The target is the ribosomal processing cysteine protease Prp from Lactobacillales: MIKVQFKENQDKHFVSMEISGHAMAGDYGEDVVCAGVSALSIALVNNLERMAGIQALVESDPEAGYLYVELPRELTAEQRALVDILFEQCQLALKEDIASNYPDYVQYVQG

The starting binder is a nanobody (VHH): EVQLVESGGGVVQPGGSLRLSCVASRIPFRLALMAWYRQTPGNQRDWLATIRALGSTSYADSVKGRFTVSRDNAKNTVYLQMNSLRPEDTALYYCRDEIYDYWGQGTLVTVSS

A model of the two together, with the target as the first chain:
Amino acid sequence: MIKVQFKENQDKHFVSMEISGHAMAGDYGEDVVCAGVSALSIALVNNLERMAGIQALVESDPEAGYLYVELPRELTAEQRALVDILFEQCQLALKEDIASNYPDYVQYVQG
Amino acid sequence: EVQLVESGGGVVQPGGSLRLSCVASRIPFRLALMAWYRQTPGNQRDWLATIRALGSTSYADSVKGRFTVSRDNAKNTVYLQMNSLRPEDTALYYCRDEIYDYWGQGTLVTVSS
Repeated sequence: MIKVQFKENQDKHFVSMEISGHAMAGDYGEDVVCAGVSALSIALVNNLERMAGIQALVESDPEAGYLYVELPRELTAEQRALVDILFEQCQLALKEDIASNYPDYVQYVQG
Repeated sequence: EVQLVESGGGVVQPGGSLRLSCVASRIPFRLALMAWYRQTPGNQRDWLATIRALGSTSYADSVKGRFTVSRDNAKNTVYLQMNSLRPEDTALYYCRDEIYDYWGQGTLVTVSS
């Protein structure tokens, strides 16, 4: 079971995204869903750099199917605007487009 | 030059409804992270609801299920629909741009029998 969680601060700005539990041993449907989750999460990390010019703290363990992305504590207002949109689009894709369609494989965890 | 102008406040009986509006000028409203707060005399402003650029919303537990935030990007306007109003909802209501920290002047809501 893949678990996806986003965290926000008190001002409702995004802080982090955490993905766990997409082990490679499993049925065929799990492998296809894992690939989709991976593509969306890798795109988020890369687009944080491409569009906002920020390097997030990234912790990963491919063997455990783990990815953690944390934003810098201090961002300019322009960076915050871009980052909040980039995180929101990724959150909506993971929650509405993947987890809701594949509930046997992905659980969206309320933050 | 930036202005956030709230309207729609008034006096309503318990159980009633009101819809507040906040018209924004001279901000990139399509990209804005907009929020509603309220304040009673002598207290800090309490967060109520937030609406993100792509339409995602979040609510304080005290108003969840009763209040609904929405936005109309064509009119540069954010709304707060308030249903099942209670006397403790009596407050001055503000909208805020959460990224650039702009505030409106507020609109008064009074809930009394």

Residues are numbered sequentially along each chain, with no antibody numbering scheme. The target site combines a helical surface (including A77, A81, I85, E88 and L92), a loop running from D11 to F14, and the strand residue E8. The nanobody's CDR2 gathers around target E88, while CDR3 reaches target D11, A77 and A81. All structures and outcomes here are model predictions, untested by experiment. Each step mutates the parent, the best binder so far.

## Step 1: S56T and E98Q

With S56T and E98Q, the binder is expected to bind more tightly. In CDR2, T56 keeps serine's hydrogen bonds and packing with target E88. In CDR3, E98 sat near the like-charged target D11, whereas neutral Q98 hydrogen-bonds to D11's backbone and, through its own backbone, to target H13. Relieving that repulsion is a plausible explanation, though neither mutation is tested alone. This variant becomes the parent.

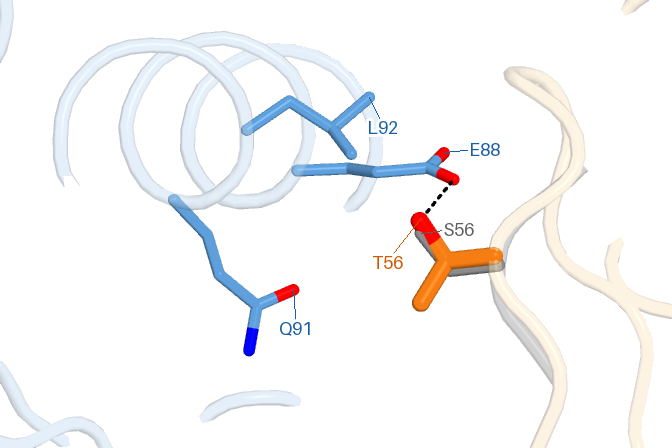
S56T beside target E88, Q91 and L92, with the old side chain gray, the new one orange and target residues blue. Here and below, any dashes link polar atoms that lie close in one sampled model; the text counts only contacts that most of the models share.

## Step 2: L33S and L54F

The L33S and L54F variant is predicted to bind far more weakly than the parent. In CDR1, L33 only grazed the target, and serine makes no lasting contact. In CDR2, L54 lay against target E88, Q89 and L92; phenylalanine gives up Q89 and L92 and leans toward I85. Binder T50 and A53 also lose packing, so the ring may be displacing the loop. Neither mutation is kept.

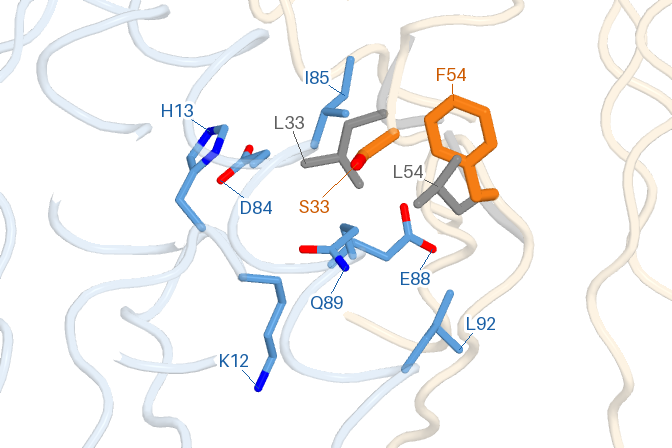
L54F and L33S with target K12, H13, D84, I85, E88, Q89 and L92.

## Step 3: L33W and G55F

Swap in L33W and G55F, and predicted binding ends up far weaker. G55 offered a backbone hydrogen bond to target E88, and L33 lay near the target loop. The variant cannot be placed reliably, so its contacts are unknown, but either large ring might crowd the interface. Both are dropped.

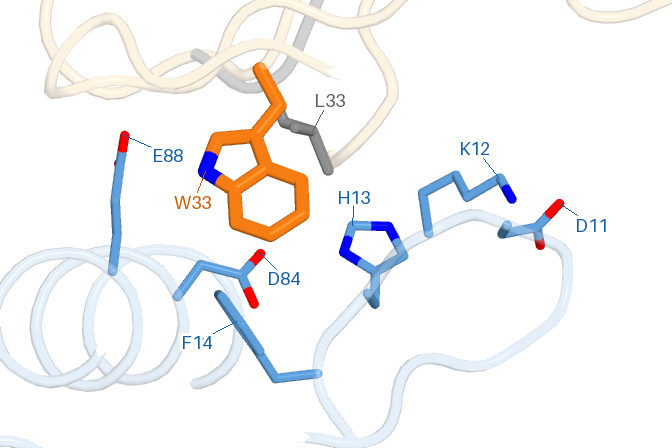
L33W amid target D11 to F14, D84 and E88.

## Step 4: R52Y and A53H

Upon R52Y and A53H in CDR2, the complex is predicted to form much less readily. Tyrosine retains packing on target F14 and E88 but replaces arginine's salt bridge to target E8 with a hydrogen bond. H53 keeps alanine's contacts with target I85 and E88, while binder L31 loses I85. Lost charge pairing and crowding could both contribute. The parent stays.

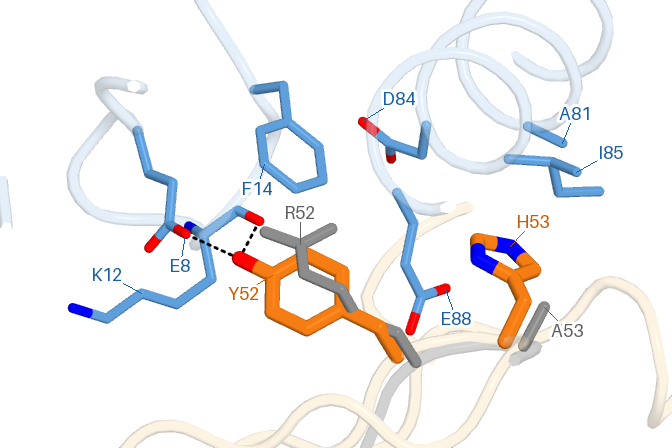
R52Y and A53H with target E8, K12, F14, A81, D84, I85 and E88.

## Step 5: I99L

With I99L installed, the binder is expected to prove inferior. Both isomers rest on target A77, R80 and A81, but neighboring Q98 loses its backbone hydrogen bond to target H13. Isoleucine's branch near the backbone may help hold CDR3 in shape, and I99 stays.

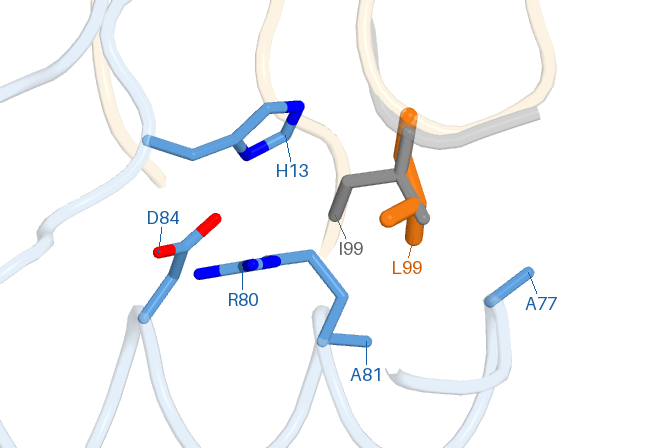
I99L near target H13, A77, R80, A81 and D84.

## Step 6: S58R

As for S58R, predicted binding is essentially unaffected. This CDR2 serine had no stable partner; arginine forms a salt bridge with target E8, and binder T56 gains packing on target L92. The added contacts bring no clear benefit, and the mutation is set aside.

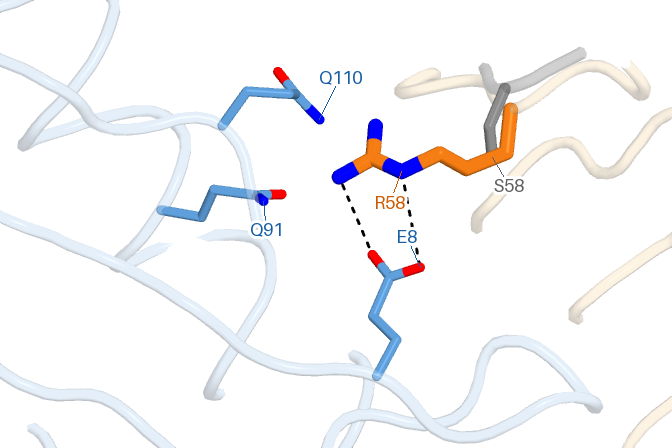
S58R with target E8, Q91 and Q110.

## Step 7: L54I and G55L

With L54I and G55L, the binder is expected to bind much less tightly. Both original residues hydrogen-bonded to target E88 through their backbones, and no trustworthy arrangement emerges for the variant. Extra bulk close to the backbone may distort this turn. Neither mutation is carried forward.

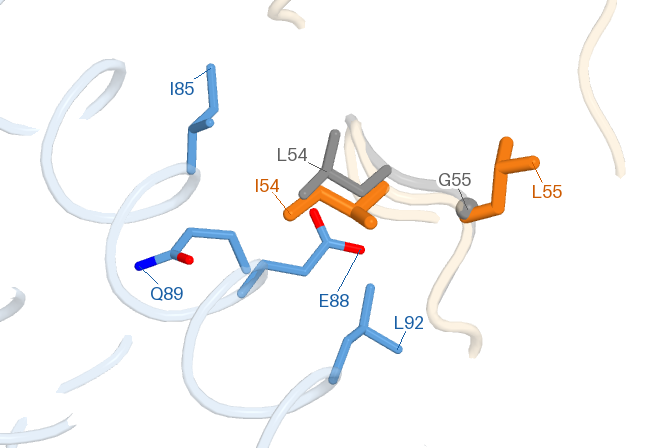
L54I and G55L laid onto the parent's pose, with target I85, E88, Q89 and L92.

## Step 8: L33N

The L33N variant is predicted to bind on par with the parent. Asparagine exchanges leucine's glancing contacts for a hydrogen bond to target D84, and binder T56 again reaches target L92. A polar residue evidently fits here, but the parent is retained.

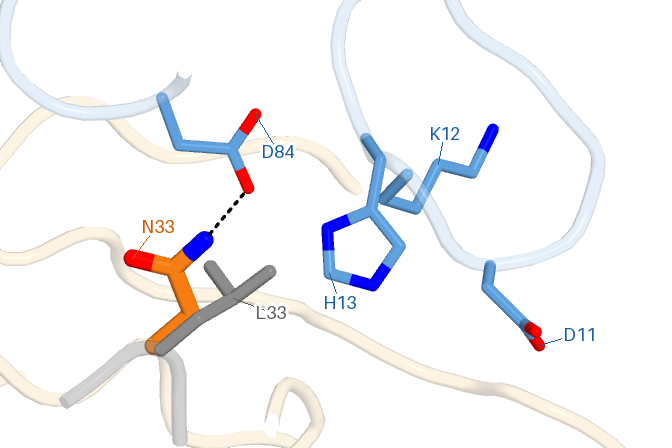
L33N with target D11, K12, H13 and D84.

## Step 9: R52Y and Y100L

Swap in R52Y and Y100L, and the modelled binder ends up far weaker. Y52 loses the link to target E8 entirely, and L100 in CDR3 only brushes target A77, where tyrosine had packed. Binder L33 and I99 gain packing on target H13, apparently without compensating. Both mutations are discarded.

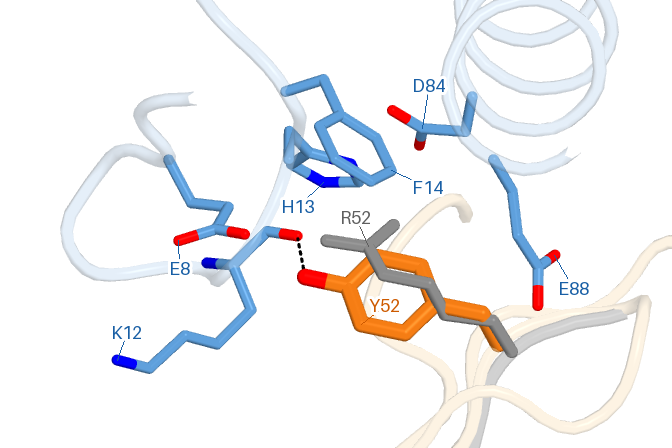
R52Y with target E8, K12, H13, F14, D84 and E88.

## Step 10: A53K and L54H

Upon A53K and L54H, the complex is predicted to form far less readily, and its geometry is uncertain. A53 and L54 covered the helix around target I85 and L92, a greasy patch that probably suits charged or polar replacements poorly. The parent stays.

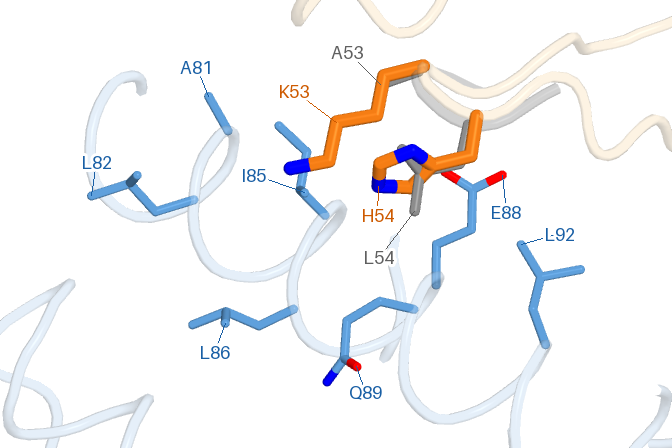
L54H and A53K laid onto the parent's pose, along the target helix from A81 to L92.

## Step 11: L54D

With L54D installed, the binder is expected to prove greatly inferior. No dependable complex is found, and this time a single mutation is responsible. Aspartate would remove leucine's hydrophobic packing on target L92 and put a negative charge beside target E88. L54 stays.

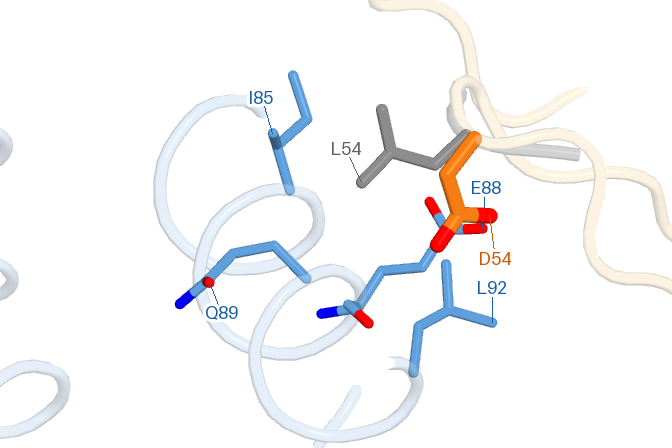
L54D laid onto the parent's pose, with target I85, E88, Q89 and L92.

## Step 12: L33Q and Y100S

For L33Q and Y100S, predicted binding improves. Where leucine made only slight contact, Q33 hydrogen-bonds to the backbone of target D11 and K12. S100 gives up tyrosine's packing on target A77, while binder T56 and S58 gain packing on target L92 and K12, respectively. Glutamine's reach to the loop is a likely contributor, but the mutations are not separated. Both enter the new parent.

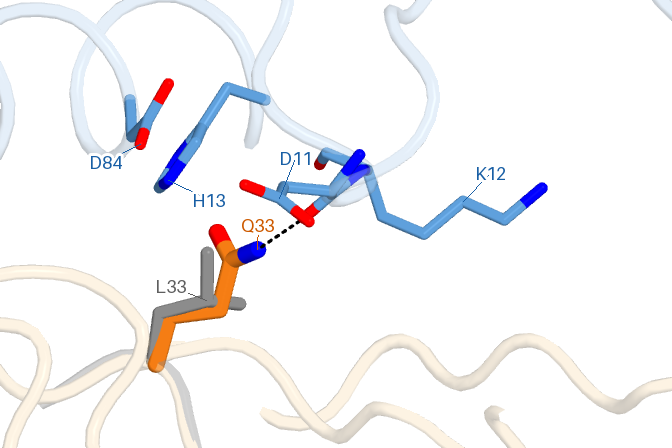
L33Q with target D11, K12, H13 and D84.

## Step 13: L31V

With L31V, the binder is expected to bind about as tightly. The smaller valine preserves this CDR1 position's packing on target I85, suggesting that leucine's full length is unnecessary. The parent keeps L31.

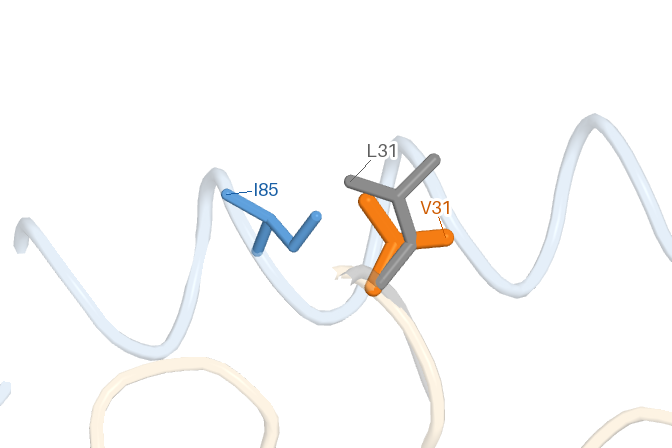
L31V beside target I85.

## Step 14: R52Y

The variant carrying only R52Y is predicted to bind more weakly than the parent. Tyrosine still hydrogen-bonds to the backbone of target K12 and lies against F14 and E88, but the E8 salt bridge disappears, as does the packing made by binder T56 and S58. Arginine's charge therefore seems to supply something a ring cannot, and R52 stays.

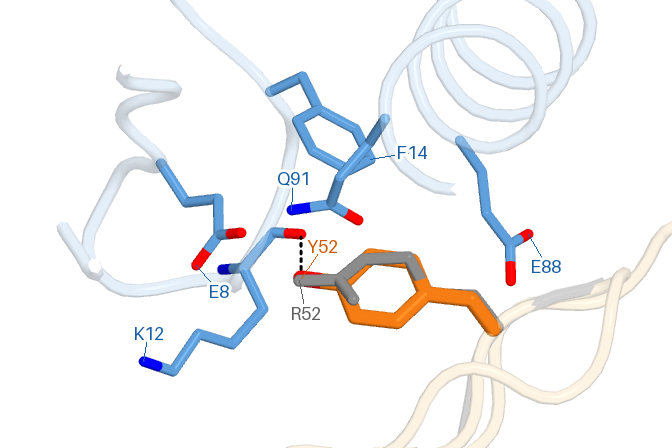
R52Y with target E8, K12, F14, E88 and Q91.

## Step 15: L31I

Swap in L31I, and predicted binding ends up much like the parent's. Isoleucine meets target I85 as leucine and valine do, so this contact appears tolerant of different aliphatic shapes. L31 is retained.

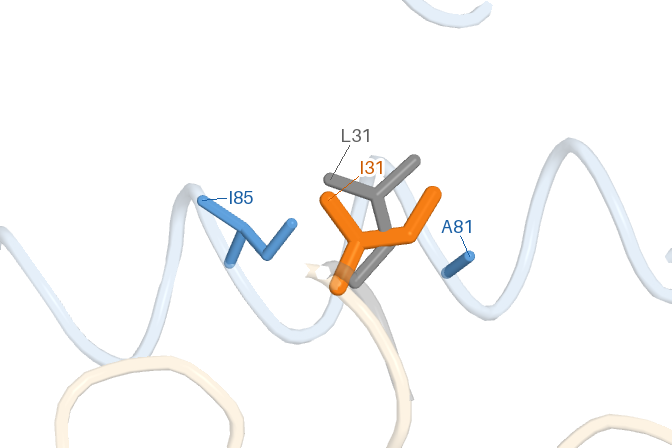
L31I with target A81 and I85.

## Step 16: R52F and I99K

Upon R52F and I99K, the complex is predicted to form much less readily, with no reliable structure to inspect. Phenylalanine cannot replace arginine's salt bridge to target E8, and lysine would bring positive charge to where isoleucine packed on target R80. Either could be costly, and neither is kept.

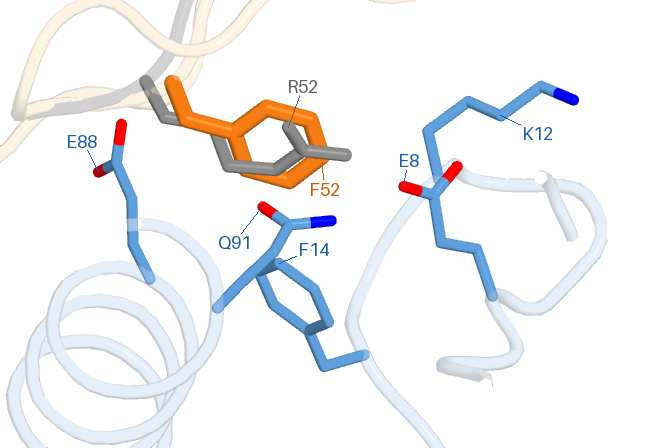
R52F with target E8, K12, F14, E88 and Q91.

## Step 17: L54F and S58T

With L54F and S58T installed, the binder is expected to prove far inferior. F54 again trades target Q89 and L92 for I85, and T58 loosens serine's contact with target K12. Binder A53 loses I85, and both A53 and G55 lose their backbone hydrogen bonds to target E88. The resemblance to step 2 points toward phenylalanine, without isolating it. The parent stays.

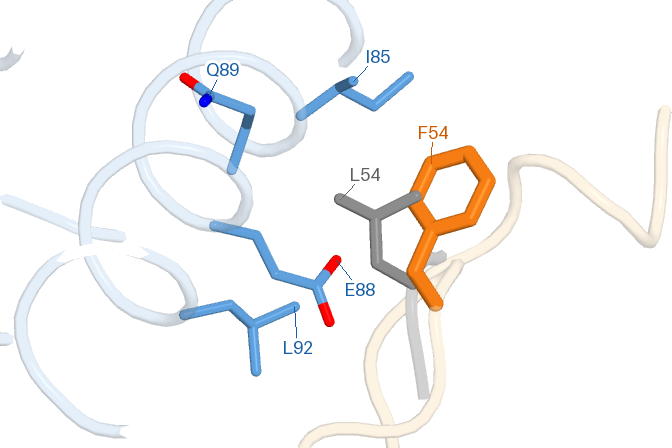
L54F with target I85, E88, Q89 and L92.

## Step 18: G55S and S58N

With G55S and S58N, predicted binding is largely unaffected. S55 keeps the backbone hydrogen bond to target E88, and N58 packs on target K12 as serine did. Position 55 thus seems to have room for a small side chain. Neither mutation is adopted.

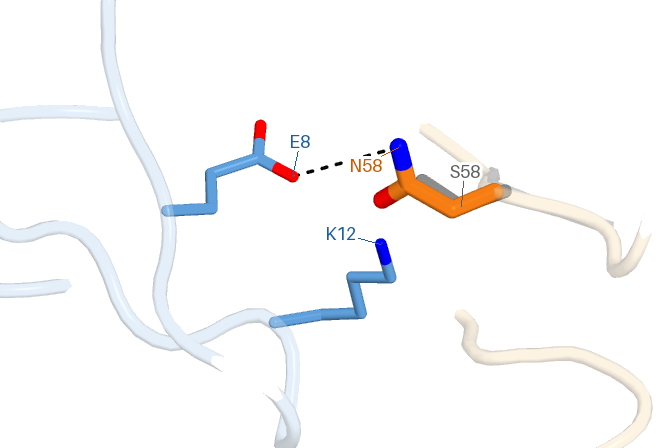
S58N with target E8 and K12.

## Step 19: S58R

With S58R on the current parent, the binder is expected to bind more tightly. Arginine keeps serine's packing on target K12 and adds a salt bridge to target E8, which apparently outweighs its nearness to K12's positive charge. The same mutation was neutral in step 6, before Q33 and S100 were present and without packing on K12, so its value seems to depend on its surroundings. It is kept.

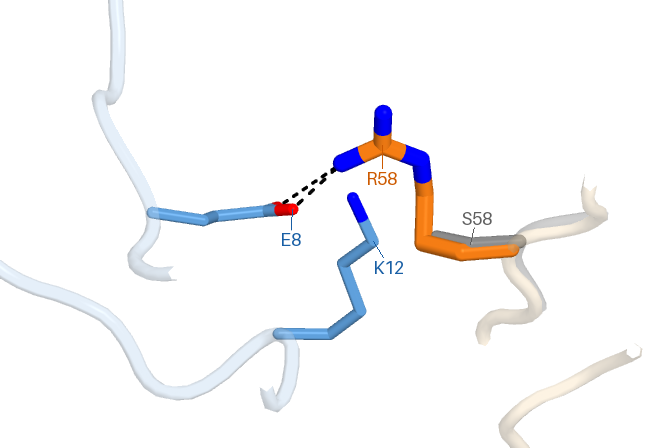
S58R with target E8 and K12.

## What the target wants

The best design carries L33Q, S56T, S58R, E98Q and Y100S. Its interface is modelled with confidence, and it is predicted to bind far better than the start: EVQLVESGGGVVQPGGSLRLSCVASRIPFRLAQMAWYRQTPGNQRDWLATIRALGTTRYADSVKGRFTVSRDNAKNTVYLQMNSLRPEDTALYYCRDQISDYWGQGTLVTVSS

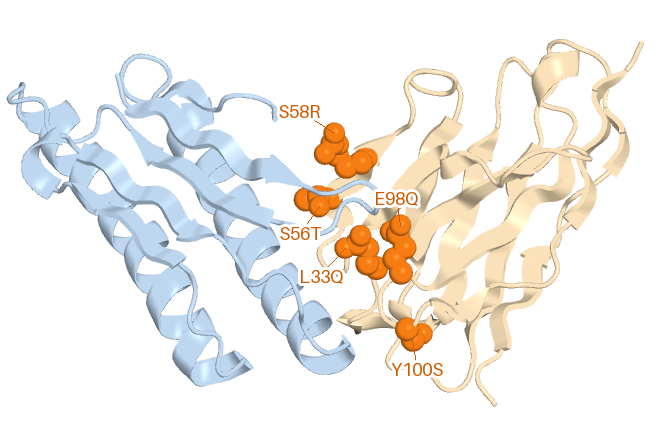
The final complex, with the target pale blue, the binder pale orange and side chains that differ from the start as orange spheres.

The predictions favor a compact CDR2 turn whose backbone, from binder positions 53 to 56, hydrogen-bonds to target E88. They favor leucine at 54 against target Q89 and L92, with small neighbors at 53 and 55. On the same helix, target I85 accepts leucine, valine or isoleucine at binder 31. Isoleucine is preferred to leucine at 99, while tyrosine at 100 appears dispensable.

Around the target's strand and loop, the predictions favor charged and polar partners: arginines at binder 52 and 58 for target E8, and glutamines at 33 and 98 for the loop backbone. Binder R96 pairs with target D11, and W47 and T50 pack on target K12, though these positions are never varied.

The predictions argue against acidic side chains near target E88 or D11 and against aromatic replacements for binder R52. They also disfavor bulky additions to the CDR2 turn, although that evidence comes from paired mutations.